Editing a minibinder against the lactose phosphotransferase system repressor

The target was the lactose phosphotransferase system repressor from Actinomycetes, possibly a single domain of it, with the sequence: MKSFARHQLILDRVALGDSILIDDLVTATGASPSTVRRDIRELEQSGHVVSLRGGAIRAEERAAELPAAMKSKINRDEKVAIARAAAAMVVEGETIYVDSGTSLTEFMVALPNIAVHVITSNTQVLGMVPRPKVTVTALGGDYLPDIGSVAGTMTDRQLEDLYFDRAFIGVTGIDADAGVTTFDIREANKKRLVQAHSRETVVLADSSKFDVVSLCRSFGLAACTVVSDRHAPVLDAAAAYVVAGS

The starting design was a minibinder of 70 residues: SREELIEKMIELAGKFPLVFPLYKKDEKGNLRQFLLYLNLKTGRFEEIEVNDEEAEKFLEEYREELRRLQ

Predicted complex (target, then binder):
Amino acid sequence: MKSFARHQLILDRVALGDSILIDDLVTATGASPSTVRRDIRELEQSGHVVSLRGGAIRAEERAAELPAAMKSKINRDEKVAIARAAAAMVVEGETIYVDSGTSLTEFMVALPNIAVHVITSNTQVLGMVPRPKVTVTALGGDYLPDIGSVAGTMTDRQLEDLYFDRAFIGVTGIDADAGVTTFDIREANKKRLVQAHSRETVVLADSSKFDVVSLCRSFGLAACTVVSDRHAPVLDAAAAYVVAGS
Amino acid sequence: SREELIEKMIELAGKFPLVFPLYKKDEKGNLRQFLLYLNLKTGRFEEIEVNDEEAEKFLEEYREELRRLQ
């Protein structure tokens, strides 16, 4: 098993539970114990896992944000449903912002062939074949490979002079008091600027994001529409919400 | 209750991937209930404000029209 595939298996198994024994990862990967320990050290260095007593590991709490490739598999049916519901809100002729995140990559898949201008920080979108009537402008800045995003001071400078009819925003968590939260400060600042420069703000949040407060607040829910797979009391803090089902 | 009504709308709309329940707060904080749906004649998504009885009737008629197009 190649190193990339082995790392994905380890992260997937750790994401399923509280912790996992290294010996179980040896069995699951079919790799030598020394190979698995090297993999774990690399994943620890990148902030994805934490070693525990007794030869176990768990996901790093702040690095619970998984690599984009693995996140695209988690809650896929919910993300597709949310993406379709959010794409239904796009009006022909709009200039829209499309955020980074696997939910927003699904949004781009769901977007119909209508005359719309997309401005995006989502690097996965650049690998997609665009619909003929859809035009795409990529923001520049610091590349965040783990989440497939562009952010930072250069990105913020570009956003200061841009205005959007509608913004489609991803989240690490939403909370009635803290609002839209994420674990990276540069992402949080970017989302805040986009919200402030948008006539309408649409937040895509599957139900796993409910009542999760991460490191950084971007903006409150009262100024946005939340698109989700199901209802929960947290959605009552939003100006509007759409329930896409699962 | 509101939770029961929302759950019913979700169940009904979940059978129609072209129709989504949409809830908006008015200035007083009261929820207004809508359907966000693909208009099968225009090919555009539209909003219609509905109560529960109107939503059930709309979805029934929408299902019938969708069936005729298949």
């Amino acid at each position: 098993m190649k190193s990339f595939a082995r790392h994905q298996l380890i992260l997937d198994r750790v994401a399923l539970g509280d912790s996992i024994l290294i010996d179980d990862l040896v069995t699951a990967t079919g790799a030598s114990p020394s190979t698995v320990r090297r993999d774990i050290r690399e994943l620890e260095q990148s902030g994805h896992v934490v070693s525990l007593r007794g030869g176990a590991i768990r996901a790093e709490e702040r690095a619970a944000e998984l690599p984009a490739a693995m996140k695209s598999k988690i809650n896929r049916d919910e993300k597709v449903a949310i993406a379709r519901a959010a794409a239904a809100m796009v009006v022909e002729g709009e200039t829209i912002y499309v955020d980074s995140g696997t939910s927003l990559t699904e949004f781009m898949v769901a977007l119909p062939n209508i005359a719309v201008h997309v401005i995006t920080s989502n690097t996965q979108v650049l690998g997609m074949v665009p619909r003929p009537k859809v035009t795409v402008t990529a923001l520049g800045g610091d590349y965040l490979p783990d989440i497939g995003s562009v952010a930072g001071t250069m990105t913020d400078r570009q956003l200061e002079d841009l205005y959007f009819d509608r913004a489609f925003i991803g989240v690490t968590g939403i909370d009635a008091d803290a609002g839209v939260t994420t674990f990276d400060i540069r992402e949080a600042n970017k989302k805040r600027l986009v919200q402030a420069h948008s006539r309408e703000t649409v937040v895509l949040a599957d139900s796993s994001k409910f009542d999760v407060v991460s490191l950084c607040r971007s903006f409150g829910l009262a100024a946005c529409t939340v698109v989700s797979d199901r209802h929960a009391p947290v959605l009552d803090a939003a100006a509007a919400y759409v329930v896409a089902g699962s | 209750s509101r939770e029961e009504l929302i759950e019913k709308m979700i169940e009904l709309a979940g059978k129609f991937p072209l129709v989504f329940p949409l809830y908006k707060k008015d200035e007083k904080g009261n929820l207004r209930q809508f359907l966000l749906y693909l208009n099968l004649k225009t090919g555009r998504f539209e909003e219609i404000e509905v109560n529960d009885e109107e939503a059930e009737k709309f979805l029934e008629e929408y299902r019938e029209e969708l069936r005729r197009l298949q």

The site on the target centred on a strand running from Ala240 through Tyr241 and Val242 to Val243. Beside it lay a helical surface bearing Arg84, Ala85, Ala88 and Met89, with Glu92 in a nearby loop, while His231 and the stretch from Asp236 to Ala239 led into the strand. The binder's first strand paired with the target's strand through backbone hydrogen bonds, and its first helix and other strands covered the surface on either side. Every structure and binding effect described here was calculated, and none was measured. Each step made one edit to the running best, which at first was the starting design.

Step 1. Changing phenylalanine 20 to serine was predicted to be severely damaging. Phe20, in the binder's first strand, had rested against the target's Arg84, Ala85 and Ala244. With serine there, the binder could no longer be placed on the target with confidence. Alanines leave room for a broad ring to lie close to the backbone, and the stem of an arginine adds nonpolar surface. A small polar side chain probably left this patch uncovered. The starting design remained the running best.

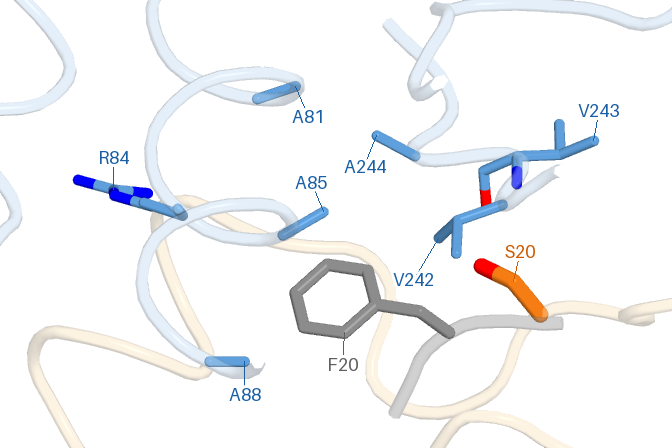
Phenylalanine 20 to serine, with the variant laid onto the earlier pose near the target's Arg84, Ala85, Ala88 and Ala244; in the close-ups the old side chain is gray, the new one orange and the target's residues blue. The close-ups each come from a single predicted structure, whose polar contacts are dashed; the discussion ignores those that don't recur across predictions.

Step 2. With leucine 22 changed to tryptophan, predicted affinity was far lower. Leu22, in the same binder strand, had lain against the target's Val242, and the variant yielded no reliable bound structure. Tryptophan is also hydrophobic, but its rigid double ring is much larger and may not have fitted where the two strands had to stay close. Leucine was kept.

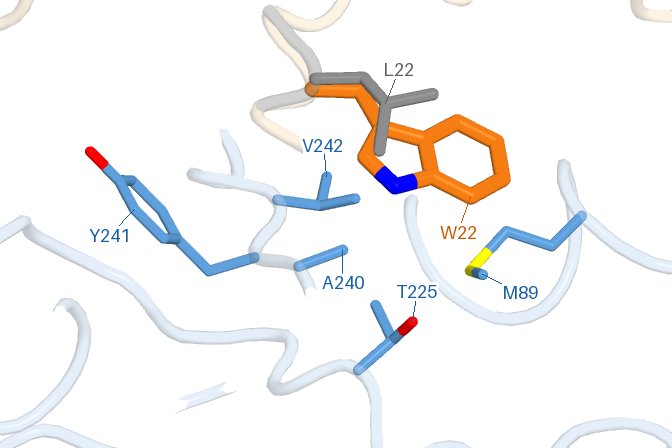
Leucine 22 to tryptophan, shown with the target's Met89, Ala240, Tyr241 and Val242.

Step 3. The edit of tyrosine 23 to phenylalanine came out ahead in the prediction. Both residues, in the binder's first strand, formed a backbone hydrogen bond with the target's Tyr241 and packed against it, so the contacts did not explain the gain. The only chemical difference was the loss of a hydroxyl group, which can be costly to shield from water if it finds no partner. The Phe23 design became the running best.

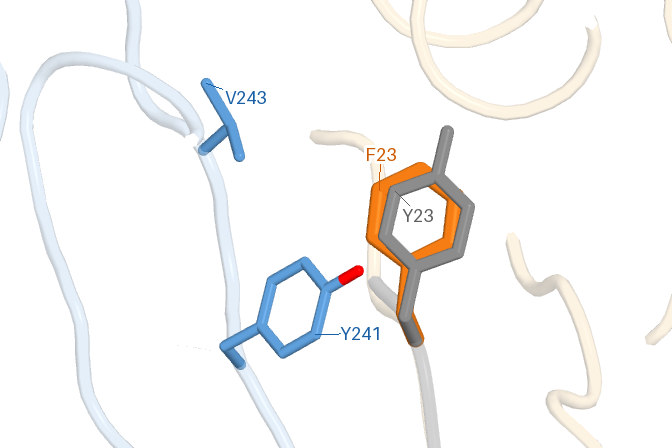
Tyrosine 23 to phenylalanine, beside the target's Tyr241 and Val243.

Step 4. Replacing arginine 2 with phenylalanine reduced predicted binding. Arg2, in the binder's first helix, had formed a salt bridge with the target's Asp236 in the starting design, but it had no persistent target contact in the running best, and Phe2 made none either. The visible difference lay one turn along the helix, where the binder's Ile6 lost its packing on the target's His231. The ring may have disturbed how this end of the helix sat. The edit was dropped.

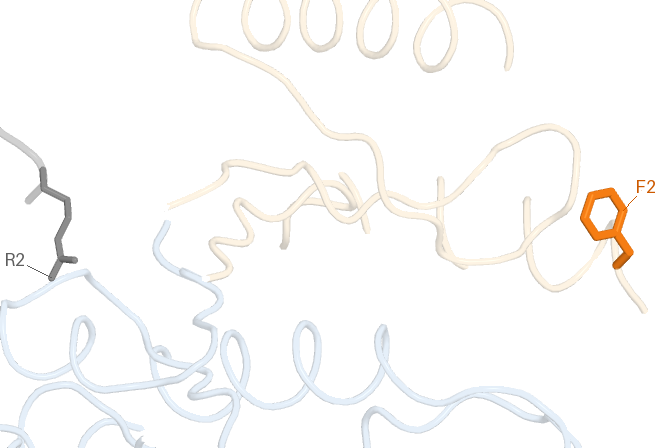
Arginine 2 to phenylalanine, with the old binder laid onto the new pose and no target residue near enough to draw.

Step 5. A variant with lysine 25 changed to glutamate was inferior by the score. Lys25, in the binder's first strand, had made a hydrogen bond to the backbone of the target's Asp236 and a backbone-to-backbone bond with Ala239. Glu25 kept neither and brought a negative charge close to Asp236. Repulsion between the two carboxylates plausibly loosened this end of the strand pairing, which would show how a side chain can cost even a backbone bond. Lys25 stayed.

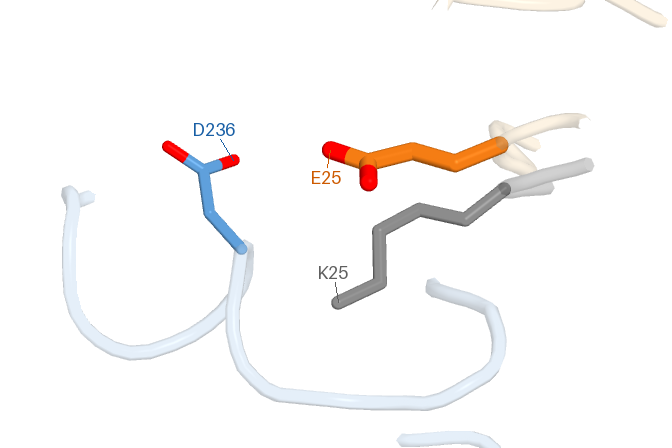
Lysine 25 to glutamate near the target's Asp236, with the old binder laid onto the new pose.

Step 6. When leucine 22 was changed to valine, predicted affinity was lower. Val22 still touched the target's Val242, but the binder shifted on the site. Valine suits a strand, yet it is shorter than leucine, and the binder may have had to move to maintain the contact. Together with the tryptophan result, this suggested a space of limited size that leucine filled well. The running best was unchanged.

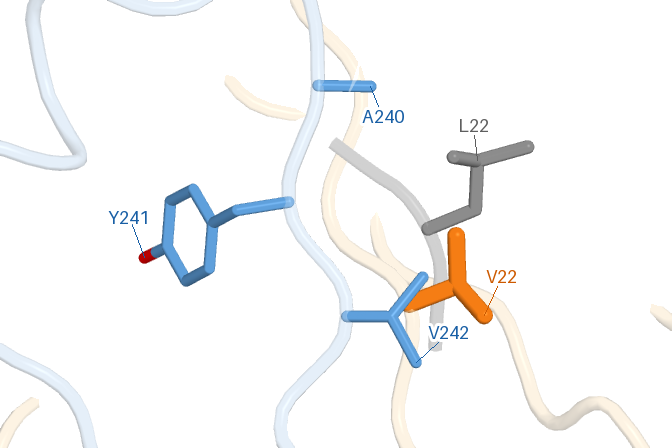
Leucine 22 to valine, shown with the target's Ala240, Tyr241 and Val242.

Step 7. Changing proline 21 to alanine was predicted to be advantageous. Pro21, in the binder's first strand, had both packed on the target's Val243 and made a backbone hydrogen bond with it. Ala21 retained the bond and gave up the packing, so added contact was not the cause. Proline restricts the backbone and lacks an amide hydrogen, and alanine may have allowed a more regular strand. The edit was carried forward, and the running best now held Ala21 and Phe23.

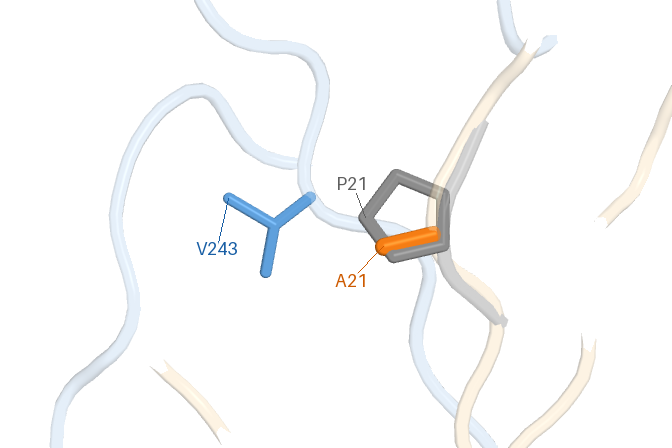
Proline 21 to alanine, beside the target's Val243.

Step 8. The edit of phenylalanine 23 to methionine came out far behind in the prediction. Met23 preserved both the backbone bond and the packing with the target's Tyr241, so no missing contact accounted for the drop. A flat, rigid ring probably matched the target's aromatic side chain better than a slender, flexible chain could. Phe23 was retained.

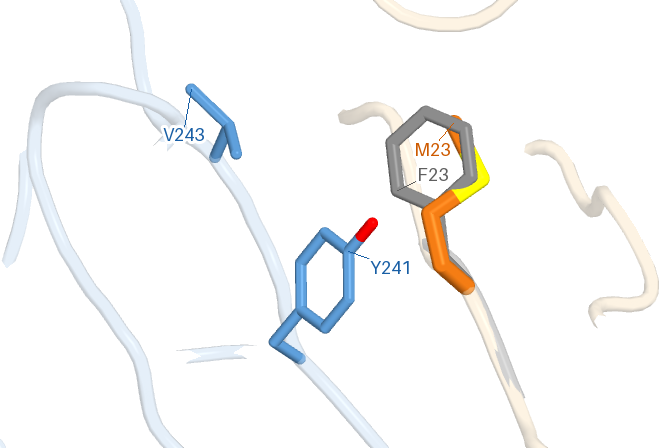
Phenylalanine 23 to methionine, beside the target's Tyr241 and Val243.

Step 9. Exchanging arginine 44 for lysine left predicted binding essentially unchanged. Arg44, in the binder's third strand, had formed a salt bridge with the target's Glu92, whereas Lys44 made no lasting contact despite carrying the same charge. Salt bridges exposed to water often contribute little, and this one appeared dispensable. With no gain from the edit, the running best kept Arg44.

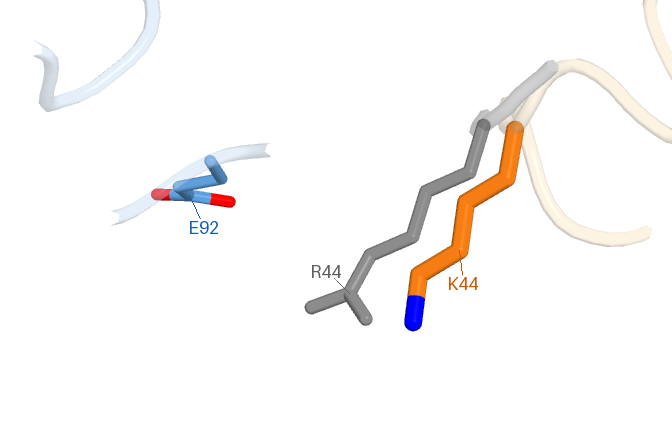
Arginine 44 to lysine, shown with the target's Glu92.

Step 10. Changing leucine 31 to isoleucine was predicted to be tolerated, with no clear gain or loss. Leu31, in the binder's second strand, had packed against the target's Tyr241, and Ile31, which branches nearer the backbone, only grazed it. The close fit of this side chain therefore seemed to matter little. The edit was not carried forward.

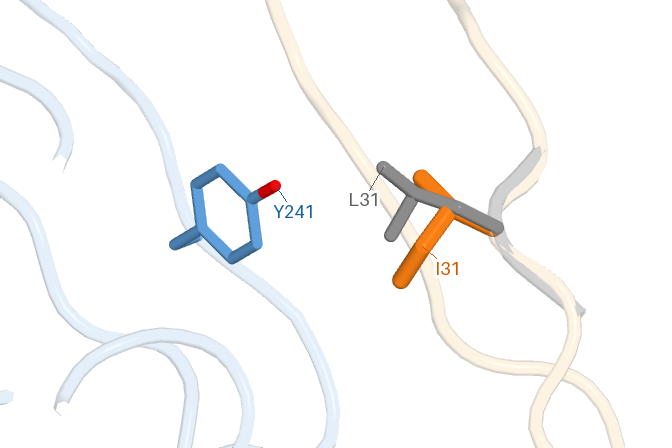
Leucine 31 to isoleucine near the target's Tyr241, with the old binder laid onto the new pose.

Step 11. With isoleucine 6 shortened to valine, predicted binding was reduced. Both side chains reached from the binder's first helix to the target's His231, so the contact itself survived. Valine has one carbon fewer and may have covered the histidine ring less fully, although the contacts alone could not establish this. Ile6 remained in the running best.

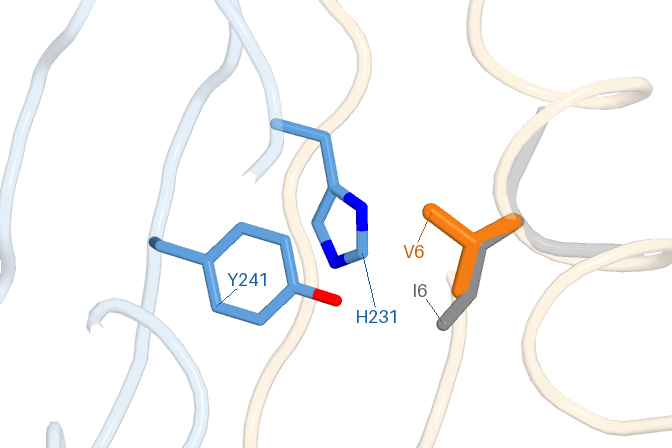
Isoleucine 6 to valine near the target's His231 and Tyr241, with the old binder laid onto the new pose.

Step 12. The design with phenylalanine 45 changed to leucine was greatly inferior by the score. Phe45, in the binder's third strand, had lain on the target's Ala88. Leu45 touched both Ala88 and Met89, but the binder moved. Its Phe20 left Arg84 and Ala88 and met Val242, and its Leu36 also lost Ala88. The ring at position 45 thus appeared to hold a whole hydrophobic cluster in place against the target's helix, and a new local contact did not make up for disturbing it. The edit was discarded.

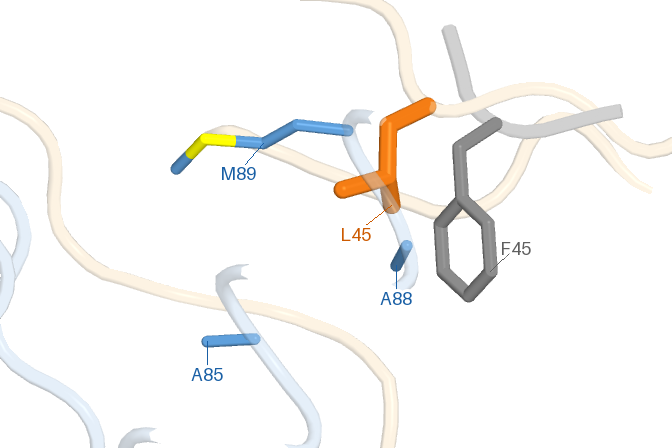
Phenylalanine 45 to leucine, shown with the target's Ala85, Ala88 and Met89.

Step 13. Returning phenylalanine 23 to tyrosine made predicted affinity much lower. As before, the backbone bond and packing with the target's Tyr241 were present with either ring. The result agreed in direction with step 3, though the gap was wider now that the binder carried Ala21. The contacts gave no reason for this, but the three residues tried suggested that the position needed a ring without a polar tip. Phe23 stayed.

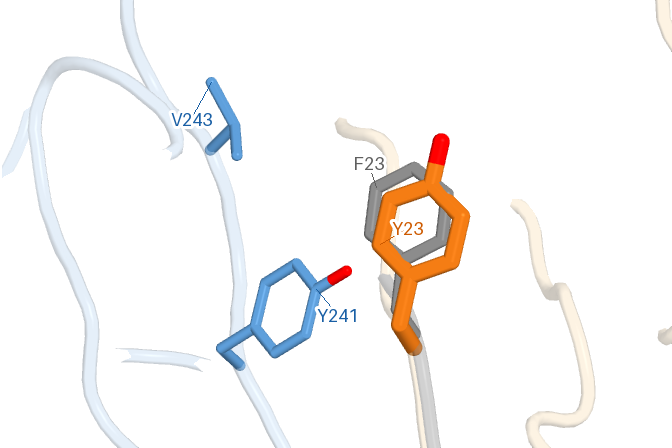
Phenylalanine 23 to tyrosine, beside the target's Tyr241 and Val243.

Step 14. After arginine 2 was changed to glutamate, predicted binding was about the same. In the running best, the binder's Arg2 once more formed a salt bridge with the target's Asp236, while Glu2 had no stable target contact. Losing the bridge and reversing the charge cost little, so the decline in step 4 more likely came from adding phenylalanine than from removing arginine. The running best kept Arg2.

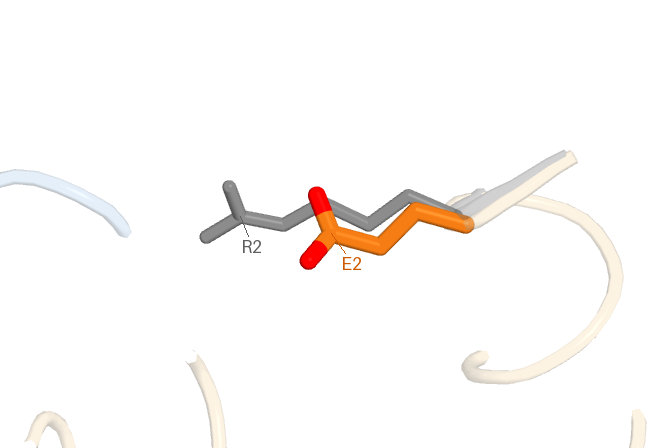
Arginine 2 to glutamate, with the old binder laid onto the new pose and no target residue within drawing range.

Step 15. Changing glutamine 33 to phenylalanine improved predicted binding. Neither residue, in the binder's second strand, made a consistent contact with the target, so the interface offered no direct explanation. Phenylalanine is well suited to strands and may have steadied the binder's own sheet. The edit joined Ala21 and Phe23 in the running best.

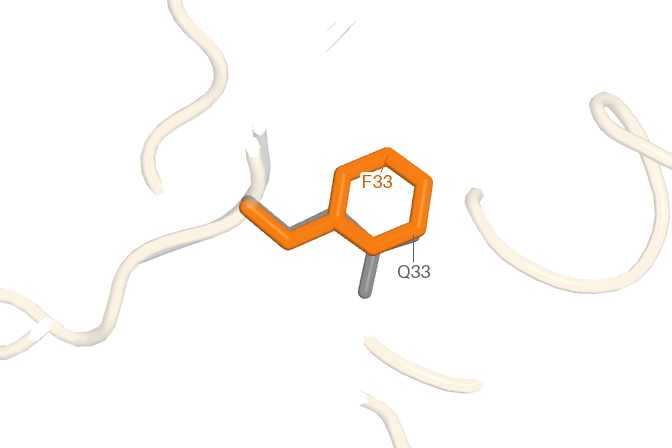
Glutamine 33 to phenylalanine, with the old binder laid onto the new pose and no target residue close enough to show.

Step 16. The edit of leucine 66 to tryptophan came out level in the prediction. This position lay in the binder's second helix, and neither side chain engaged the target steadily. The extra bulk apparently found nothing useful to cover at the site, and the edit was not adopted.

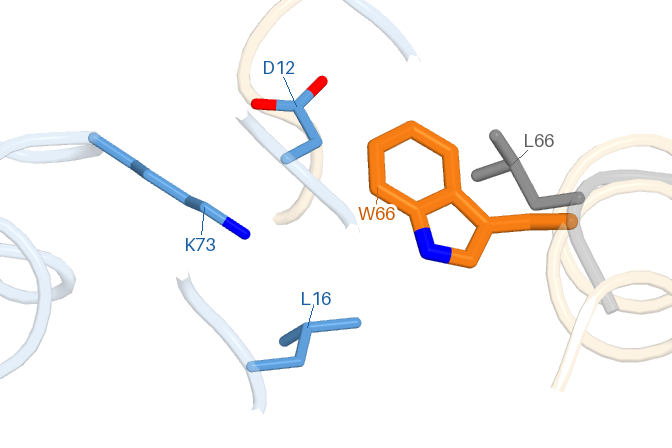
Leucine 66 to tryptophan, with the old binder laid onto the new pose and the target's Asp12, Leu16 and Lys73 drawn.

The best design overall was that of step 15, with the sequence: SREELIEKMIELAGKFPLVFALFKKDEKGNLRFFLLYLNLKTGRFEEIEVNDEEAEKFLEEYREELRRLQ

It differed from the start by proline 21 to alanine, tyrosine 23 to phenylalanine and glutamine 33 to phenylalanine. It came out far ahead of the starting design in the prediction, and its interface was modelled with confidence.

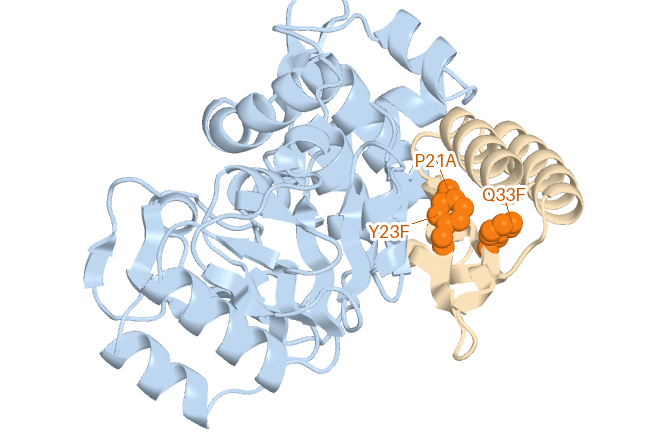
The whole final complex, with the target pale blue, the binder pale orange and the side chains that differ from the start as orange spheres.

For this target, the predictions favored a binder strand paired with the stretch from Ala239 to Val243, flanked by closely fitted hydrophobic side chains. Along that strand they favored phenylalanine at binder position 20 over the target's Arg84, Ala85 and Ala88, alanine in place of proline at 21, leucine at 22 against Val242, phenylalanine at 23 against Tyr241, and lysine at 25 near Asp236. On the flanks they preferred the ring of Phe45 on the target's Ala88 and the full length of Ile6 on its His231. Phe33 also helped, apparently indirectly, whereas the salt bridges from the binder's Arg2 and Arg44 and the edits at 31 and 66 counted for little. The predictions argued against shrinking the side chains at 6, 20 or 45, making 22 much larger or smaller, putting a hydroxyl or a flexible chain at 23, adding a hydrophobic ring at 2, or placing a negative charge at 25 beside the target's Asp236.